How does a helical minibinder grip a surface where leucines lie among threonines, histidines and charged aspartates? Covering the oily side chains releases water, but covering the polar ones costs hydrogen bonds that need replacing. This is the problem posed by the strands and adjoining loops of our target, a bacterial ChrR cupin-like domain-containing protein.

The target: MNLRNNSDLQWIHFTDDKGRFDYPINYSGAVLSVQDDGHIDLLYRWEPDSYCHFHRHVCHTTSTVLQGELHVTDVDADGQTGEKRVRMAGDYAAKDPGDVHMEHGGPDGAVVLFHLYAPDGKLADFLGPDGEVLTTITLEDMTTGRIAQQAA

The starting binder: MSEETKRKKEELLKKSDEFLEEVKDKFSLEDQEDNKGEIVALIEKNPDITEDVVKQFMAILRMIRFFADKR

Predicted complex (target, then binder):
Amino acid sequence: MNLRNNSDLQWIHFTDDKGRFDYPINYSGAVLSVQDDGHIDLLYRWEPDSYCHFHRHVCHTTSTVLQGELHVTDVDADGQTGEKRVRMAGDYAAKDPGDVHMEHGGPDGAVVLFHLYAPDGKLADFLGPDGEVLTTITLEDMTTGRIAQQAA
Amino acid sequence: MSEETKRKKEELLKKSDEFLEEVKDKFSLEDQEDNKGEIVALIEKNPDITEDVVKQFMAILRMIRFFADKR
């Protein structure tokens, strides 16, 4: 199935319009499912060789790479970059609240399926280059599309 | 791979086949193959079938259902 360009999805596009980072931020997210008890399914796509925002998870998150490759760099509490790894199709990960990392798509980008447990509707903190919280991304932001304009 | 893990993988693959059969008339043959491939990739690449793997398995089935319902 062509997940990357599927018109049944409402894609919310993220960029770095203010130029806060010295690498390209270019990725999109779409809501697939929202359950009354706080379970949420999201589909994310990365453009080729492009990054997501530097971020911290604030809910329990599991994910599976469906297409392409996702390159991951963990960041510790002192801001030091840690292990780098590549996640291929079929690879899953689980993250607890507090984990900080940055990710980028491989040469053909990436499509990744996320499952979140966020009964309070808070998904992640977007961080600036110095680790300051720029905004907290919510389920409402993902459903309205206002996040792409505010987080830039 | 343990015999328990082998049985869990076979159980999930059987459940996925039953589900994919239920929704197959909503998808082209190519999309049916892709749907199966996504499930098989998750199940076969992981050394164990943990609770997190089961959560992702179920999330893939919900995603396929989402697209089936649009058609």

Every structure and change in binding here is a computed prediction, not a measurement. Each round mutates the working design, meaning the best binder so far, and only improvements are carried forward.

Q: In what direction, if any, does p.Gln56Glu move binding?

A: Downward, by prediction. Gln56, on the binder's third helix, hydrogen-bonds to both the side chains and the backbone of the target's Thr62 and Thr64. Glutamate loses the Thr62 backbone bond, plausibly because it lacks the amide's hydrogen donor. The binder's Arg62 also loses its bond to the target's His115.

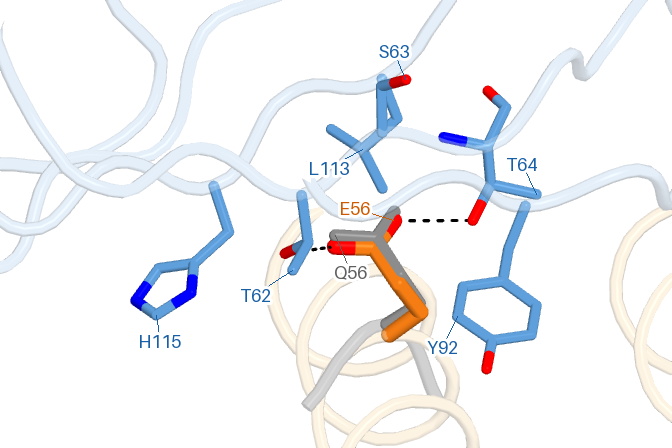
The p.Gln56Glu site, with the old side chain gray, the new one orange, and target residues including Thr62 and Thr64 blue. Throughout, dashed lines are the polar contacts of just the one model drawn; the discussion ignores those that don't recur across predictions.

Q: Would p.Ala59Phe outcompete the working design?

A: No, it is expected to lose badly. Ala59, on the binder's third helix, rests against the target's Leu113. The variant cannot be placed reliably on the target, so we can only infer that a rigid aromatic ring does not fit here.

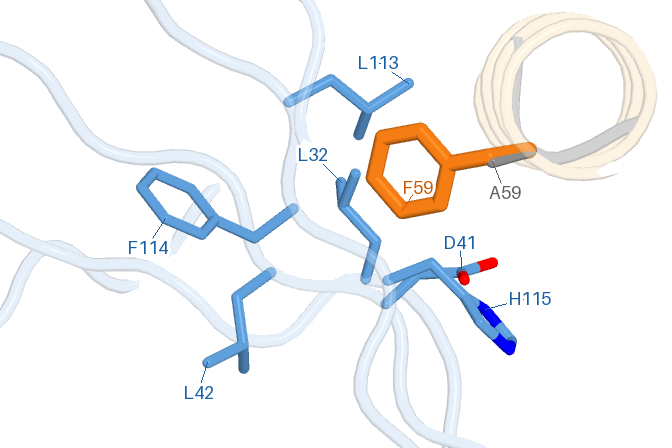
The p.Ala59Phe variant laid onto the earlier pose, near target Asp41, Leu113 and His115.

Q: Suppose we introduce p.Ala41Pro and p.Arg62Leu. What happens?

A: Predicted binding falls sharply, and no dependable complex emerges. Leucine cannot reproduce the binder's Arg62 salt bridge to target Asp41 or its hydrogen bond to target His115. The binder's Ala41 only grazes the target, but proline could distort the second helix. Either mutation might be responsible.

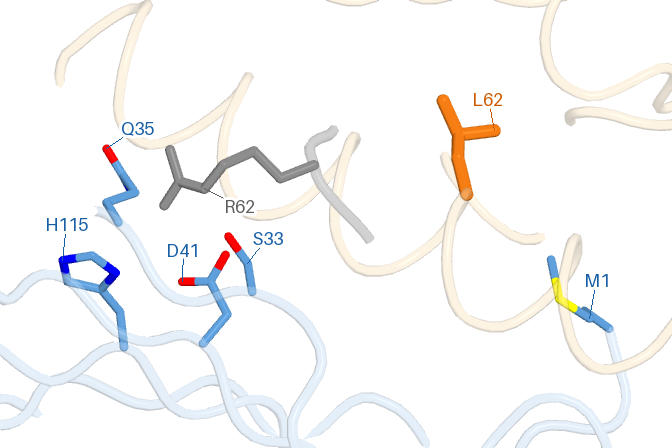
The p.Arg62Leu site, overlaid on the earlier pose, with target Asp41 and His115.

Q: How does binding shift, if at all, with p.Lys45Ala and p.Phe67Tyr?

A: It shifts downward in the model. On the binder's second helix, alanine gives up Lys45's salt bridge to target Asp91 and its bond to the backbone of target Ala89. On the third, Phe67 lies against the target's Met1, Leu3, Asn6, Asp8 and Leu9, whereas tyrosine meets only Leu3 and Arg4. We cannot separate the two costs.

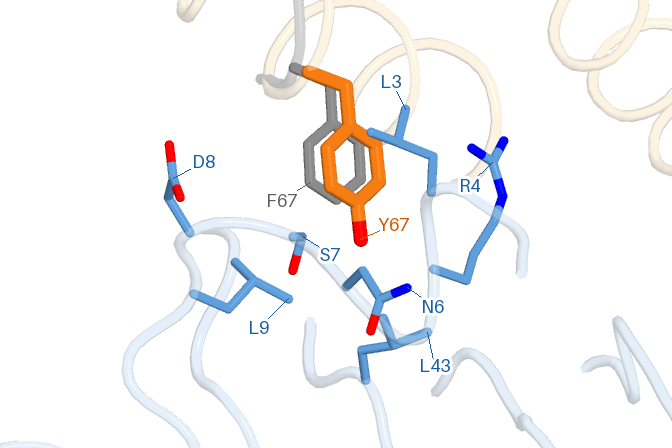
The p.Phe67Tyr site with target Leu3, Arg4 and Leu9.

Q: Is binding better after p.Asp31Phe and p.Phe67Ile, or not?

A: It is predicted to be far worse. Both original binder residues touch the target's Met1, and the variant has no trustworthy placement. Branched isoleucine may cover the target's N-terminal loop less well than a flat ring, though the added bulk at binder position 31 could also matter.

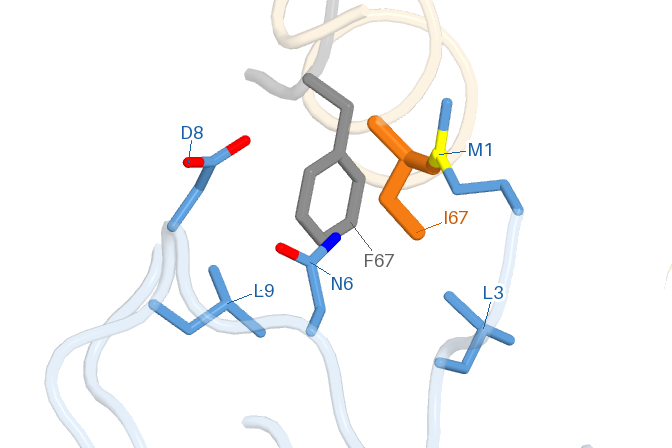
The p.Phe67Ile site with target Met1, Leu3 and Leu9.

Q: Which way, if either, does p.Arg62Lys move binding?

A: Steeply downward, as computed. Lysine keeps the salt bridge to target Asp41 but drops the bond to target His115, while the binder's Gln56 loses its backbone partner at target Thr64. Positive charge alone seems insufficient. Arginine's reach and flat guanidinium group may matter, although the contacts do not fully explain so large a fall.

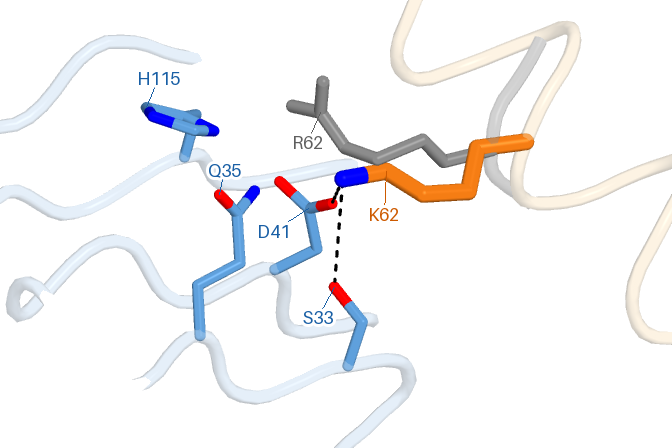
The p.Arg62Lys site with target Asp41 and His115.

Q: Would p.Ala59Gly with p.Lys70Gln outcompete the working design?

A: No, the pair is predicted to lose. Glycine hardly reaches the target's Leu113 and may loosen the helix. Glutamine still touches the target's Asp8 but offers no opposing charge. The binder's Lys45 salt bridge also disappears, leaving several possible causes.

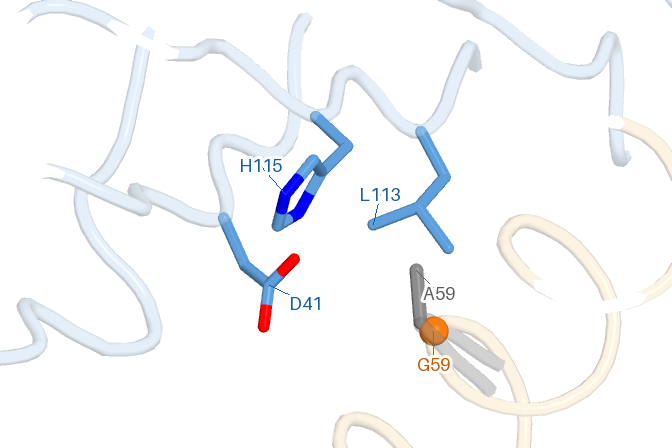
The p.Ala59Gly site with target Asp41, Leu113 and His115.

Q: What happens if we introduce p.Asp52Glu?

A: Modelled binding stays about level, so the starting binder remains the working design. Early in its third helix, Asp52 touches the target's Thr62 and Tyr92. The longer glutamate keeps Tyr92 and trades Thr62 for Ala94, apparently an even exchange.

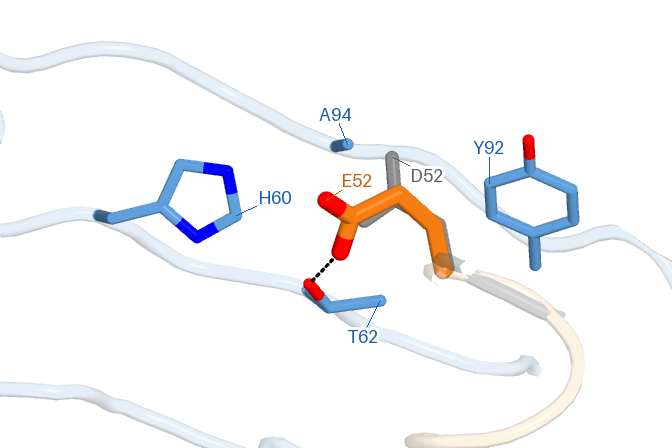
The p.Asp52Glu site with target Thr62, Tyr92 and Ala94.

Q: Can you tell how binding shifts, if at all, with p.Lys45Tyr and p.Phe66Ala?

A: The prediction shifts far downward, with no credible bound arrangement. Tyrosine cannot form the salt bridge to target Asp91, and alanine removes a third-helix ring that covers target Leu9 and Leu32. Both losses look costly, but neither is tested alone.

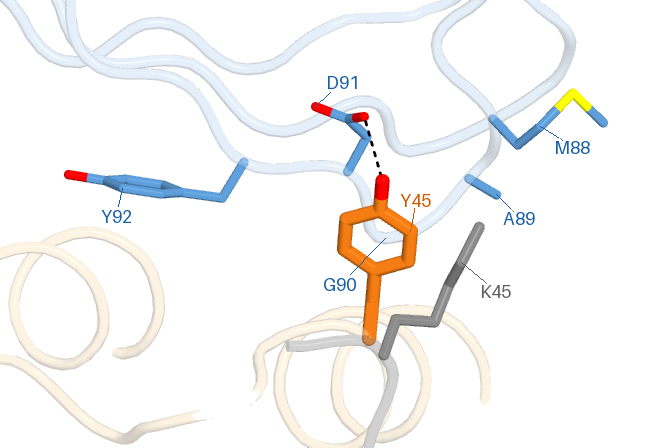
The p.Lys45Tyr site with target Ala89, Gly90 and Asp91.

Q: Is binding better after p.Glu38Tyr, or not?

A: Better, the model says, and the mutation joins the working design. Glu38, on the binder's second helix, only brushes the target's Leu3 and Gln67. Tyrosine settles against target Leu3 and Leu66 and hydrogen-bonds to Gln67 and the Met1 backbone. An oily ring with a polar tip seems well suited to this mixed patch.

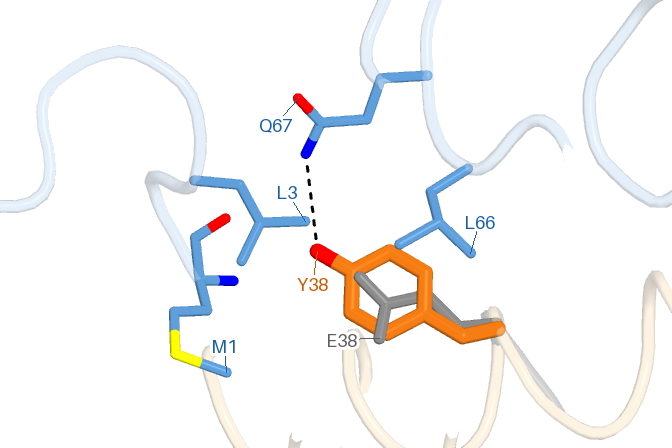
The p.Glu38Tyr site with target Met1, Leu3, Leu66 and Gln67.

Q: In what direction, if any, does p.Asn35Phe take binding?

A: Upward, by prediction, so it is kept. One turn from the binder's Tyr38, Asn35 scarcely meets target Met1. Phenylalanine lies against it, probably sheltering the nonpolar methionine. Tyr38 gives up its Met1 backbone bond but gains packing with target Gln67, and the binder's Arg71 forms a salt bridge to target Asp8.

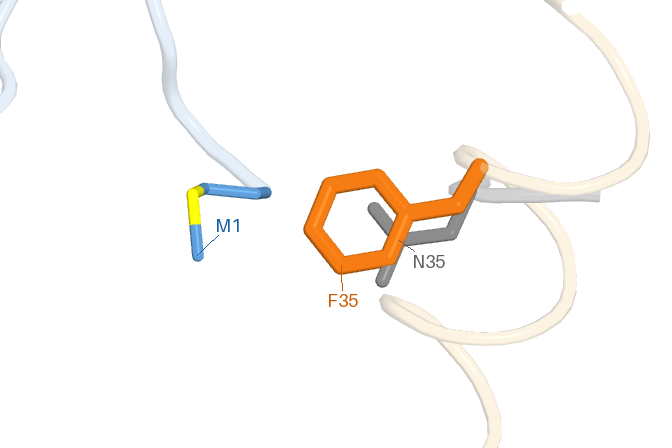
The p.Asn35Phe site with target Met1.

Q: Would p.Lys55Ala outcompete the working design?

A: Plausibly not; they are modelled as evenly matched, and lysine stays. Lys55, on the binder's third helix, only skims the target's His60, Thr62 and His115, and alanine still skims His115. There seems to be little here to lose.

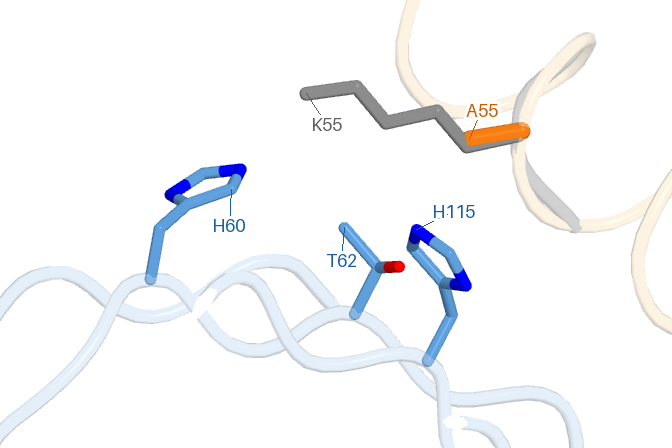
The p.Lys55Ala site with target His60, Thr62 and His115.

Q: Suppose we combine p.Leu42Phe with p.Gln56Glu. What happens?

A: Predicted binding increases, and both enter the working design. On the binder's second helix, Leu42 hardly reaches the target's Thr64 and Tyr92, while phenylalanine presses against both. The binder's Glu56 keeps bonds to the target's Thr62 side chain and Thr64 backbone and adds contact with Tyr92.

Since glutamate alone is unfavorable in the first round, the ring is the likelier source of the gain, but it is not tested alone and the background has changed. Notice also that the binder's Arg62 loses its bond to target His115, so that bond appears dispensable here.

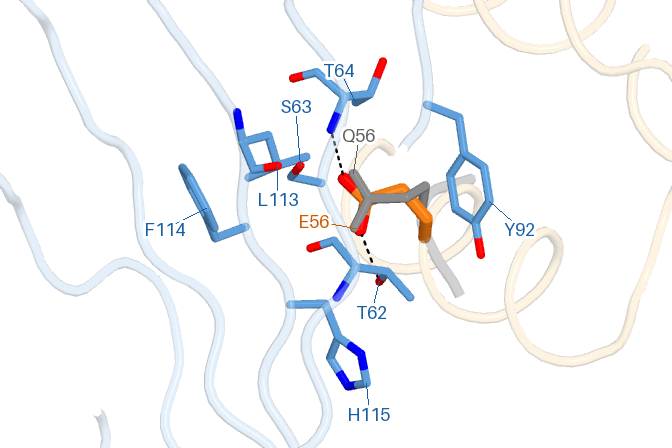
The p.Gln56Glu site with target Thr62, Thr64 and Tyr92.

Q: How does binding shift, if at all, with p.Ala59Gln?

A: It is computed to shift downward. The binder's Ala59 now makes only glancing contacts, whereas glutamine touches the target's Leu113 and His115 and bonds to Asp41 and the Phe114 backbone. Yet the binder's Lys45, Asn46 and Asp52 all lose interactions. Perhaps the new bonds do not repay the cost of stripping water from an amide.

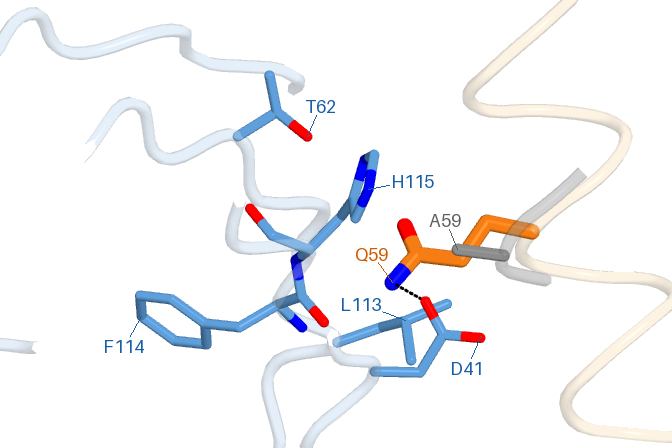
The p.Ala59Gln site with target Asp41, Leu113, Phe114 and His115.

Q: Is binding better after p.Ala59Ile, or not?

A: No better; the prediction is about unchanged, and alanine stays. Isoleucine makes fuller contact with the target's Leu113 and His115, with the same losses elsewhere as glutamine. Those losses alone therefore cannot explain glutamine's result. The position seems to tolerate moderate bulk if it is nonpolar.

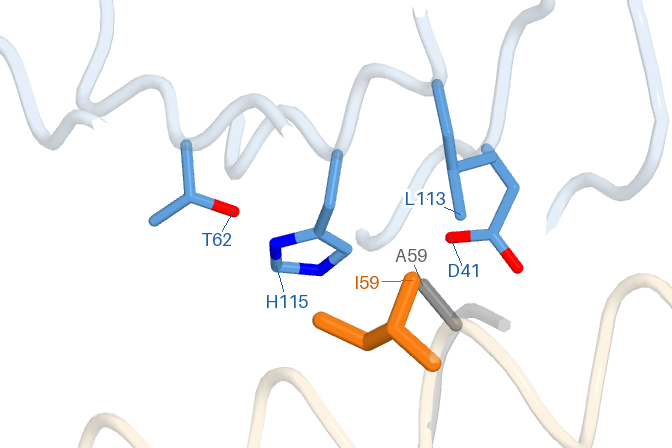
The p.Ala59Ile site with target Leu113 and His115.

Q: Which way, if either, does p.Asp52Lys move binding?

A: Neither way appreciably, in the model, so aspartate stays. The binder's Asp52 now bonds to target His60 and touches target Thr62, while lysine instead forms a salt bridge with target Asp96. Either charge can apparently find a partner here.

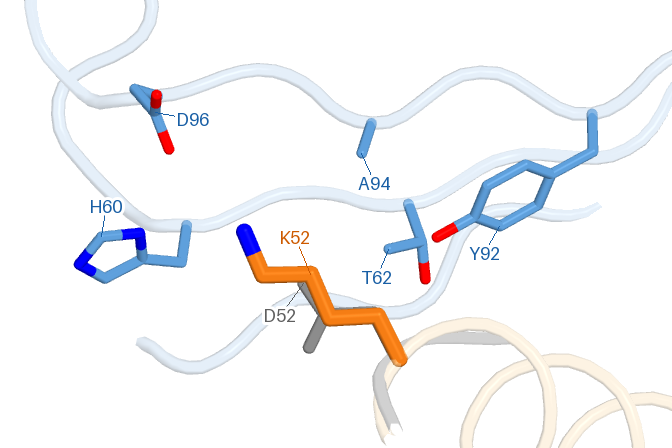
The p.Asp52Lys site with target His60, Thr62 and Asp96.

Q: Would p.Glu56Pro outcompete the working design?

A: No, it is expected to lose. Glutamate lies along the target strand from Thr62 to Thr64 and hydrogen-bonds to it, whereas proline touches only target Tyr92. Losing that strand probably hurts, and proline may also strain the binder's third helix.

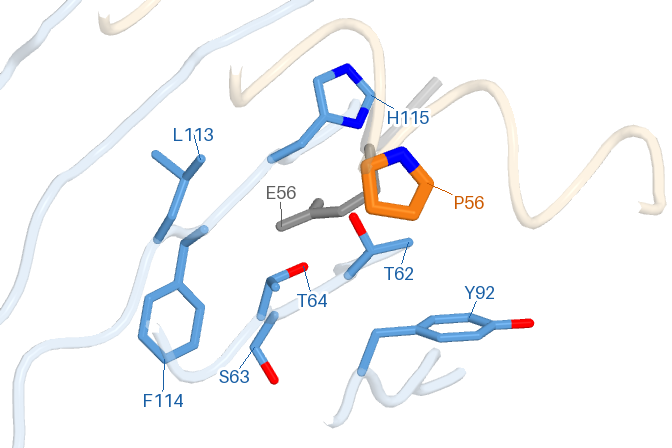
The p.Glu56Pro site with target Thr62, Ser63, Thr64 and Tyr92.

Q: What happens if we introduce p.Phe66Thr?

A: Predicted binding decreases. The binder's Phe66 spans the target's Asp8, Leu9 and Leu32, while threonine just grazes Leu32. A short, polar side chain presumably leaves those leucines uncovered, which also fits the earlier result with alanine here.

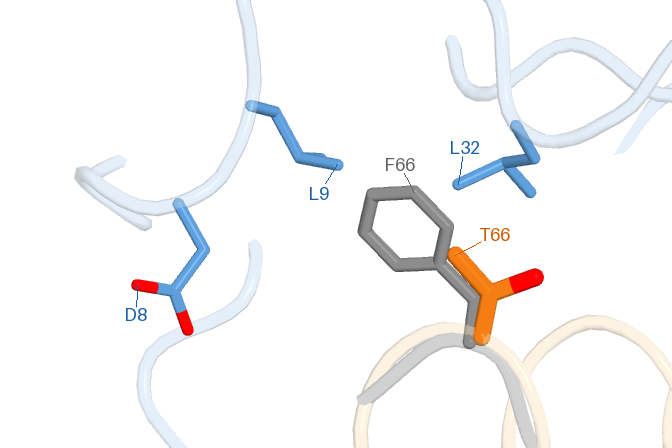
The p.Phe66Thr site with target Asp8, Leu9 and Leu32.

Q: Can you say how binding shifts, if at all, with p.Asp31Val and p.Phe67Asn?

A: It shifts downward, by prediction. Valine still touches target Met1 but loses the backbone hydrogen bond that the binder's Asp31 now makes there. Asparagine touches Met1 too and bonds to target Asn6, yet gives up the ring's contacts with Leu3, Asp8 and Leu9. Either loss could account for the result.

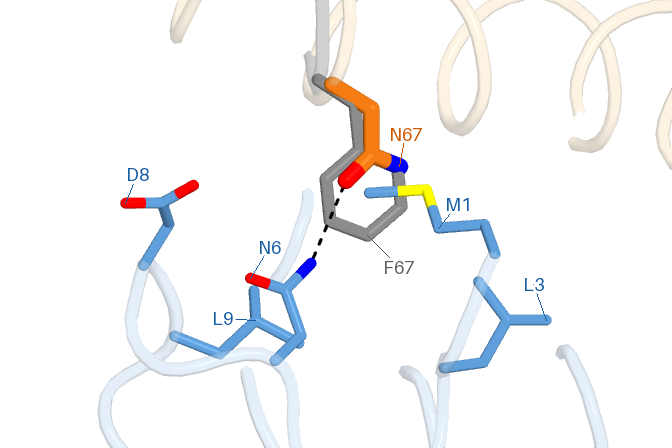
The p.Phe67Asn site with target Met1, Leu3, Asn6 and Leu9.

The best design overall carries p.Asn35Phe, p.Glu38Tyr, p.Leu42Phe and p.Gln56Glu. It is predicted to bind far better than the start, and its interface is modelled with confidence.

Its sequence: MSEETKRKKEELLKKSDEFLEEVKDKFSLEDQEDFKGYIVAFIEKNPDITEDVVKEFMAILRMIRFFADKR

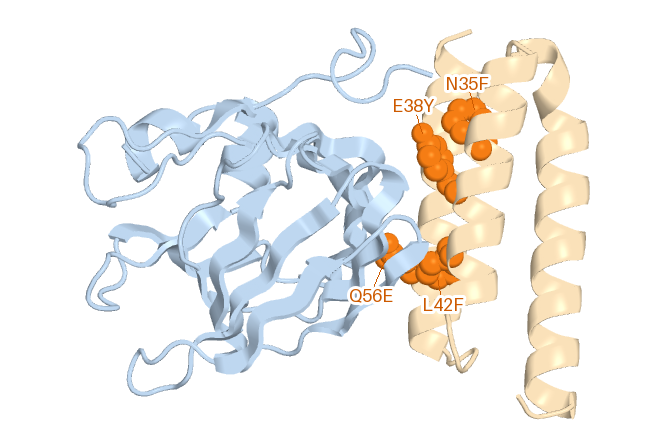
The final complex, with the target pale blue, the binder pale orange and the side chains that differ from the start as orange spheres.

So what does this target want? Along the binder's second helix, the predictions favor aromatic rings where the original side chains make little contact: Phe35 against target Met1, Tyr38 against target Leu3, Leu66 and Gln67, and Phe42 against target Thr64 and Tyr92. The evidence for Phe42 comes only in combination with the binder's Glu56.

On the third helix, they favor a side chain at position 56 that can hydrogen-bond to the target's Thr62 and Thr64, arginine at 62 facing target Asp41, and phenylalanine at 66 over target Leu9 and Leu32. The binder's Lys45 and Phe67 also look worth keeping, although they change only in paired mutations. Its Ile60 and Met63 cover target leucines but are untested. Binder position 59 accepts alanine or isoleucine, while 52 and 55 tolerate the replacements tried.

The predictions argue against phenylalanine or glutamine at binder position 59, proline at 56, smaller side chains at 66 and probably 67, and treating lysine as a substitute for Arg62. They also caution against judging a mutation by its new contacts alone, since a side chain can gain hydrogen bonds while modelled binding falls.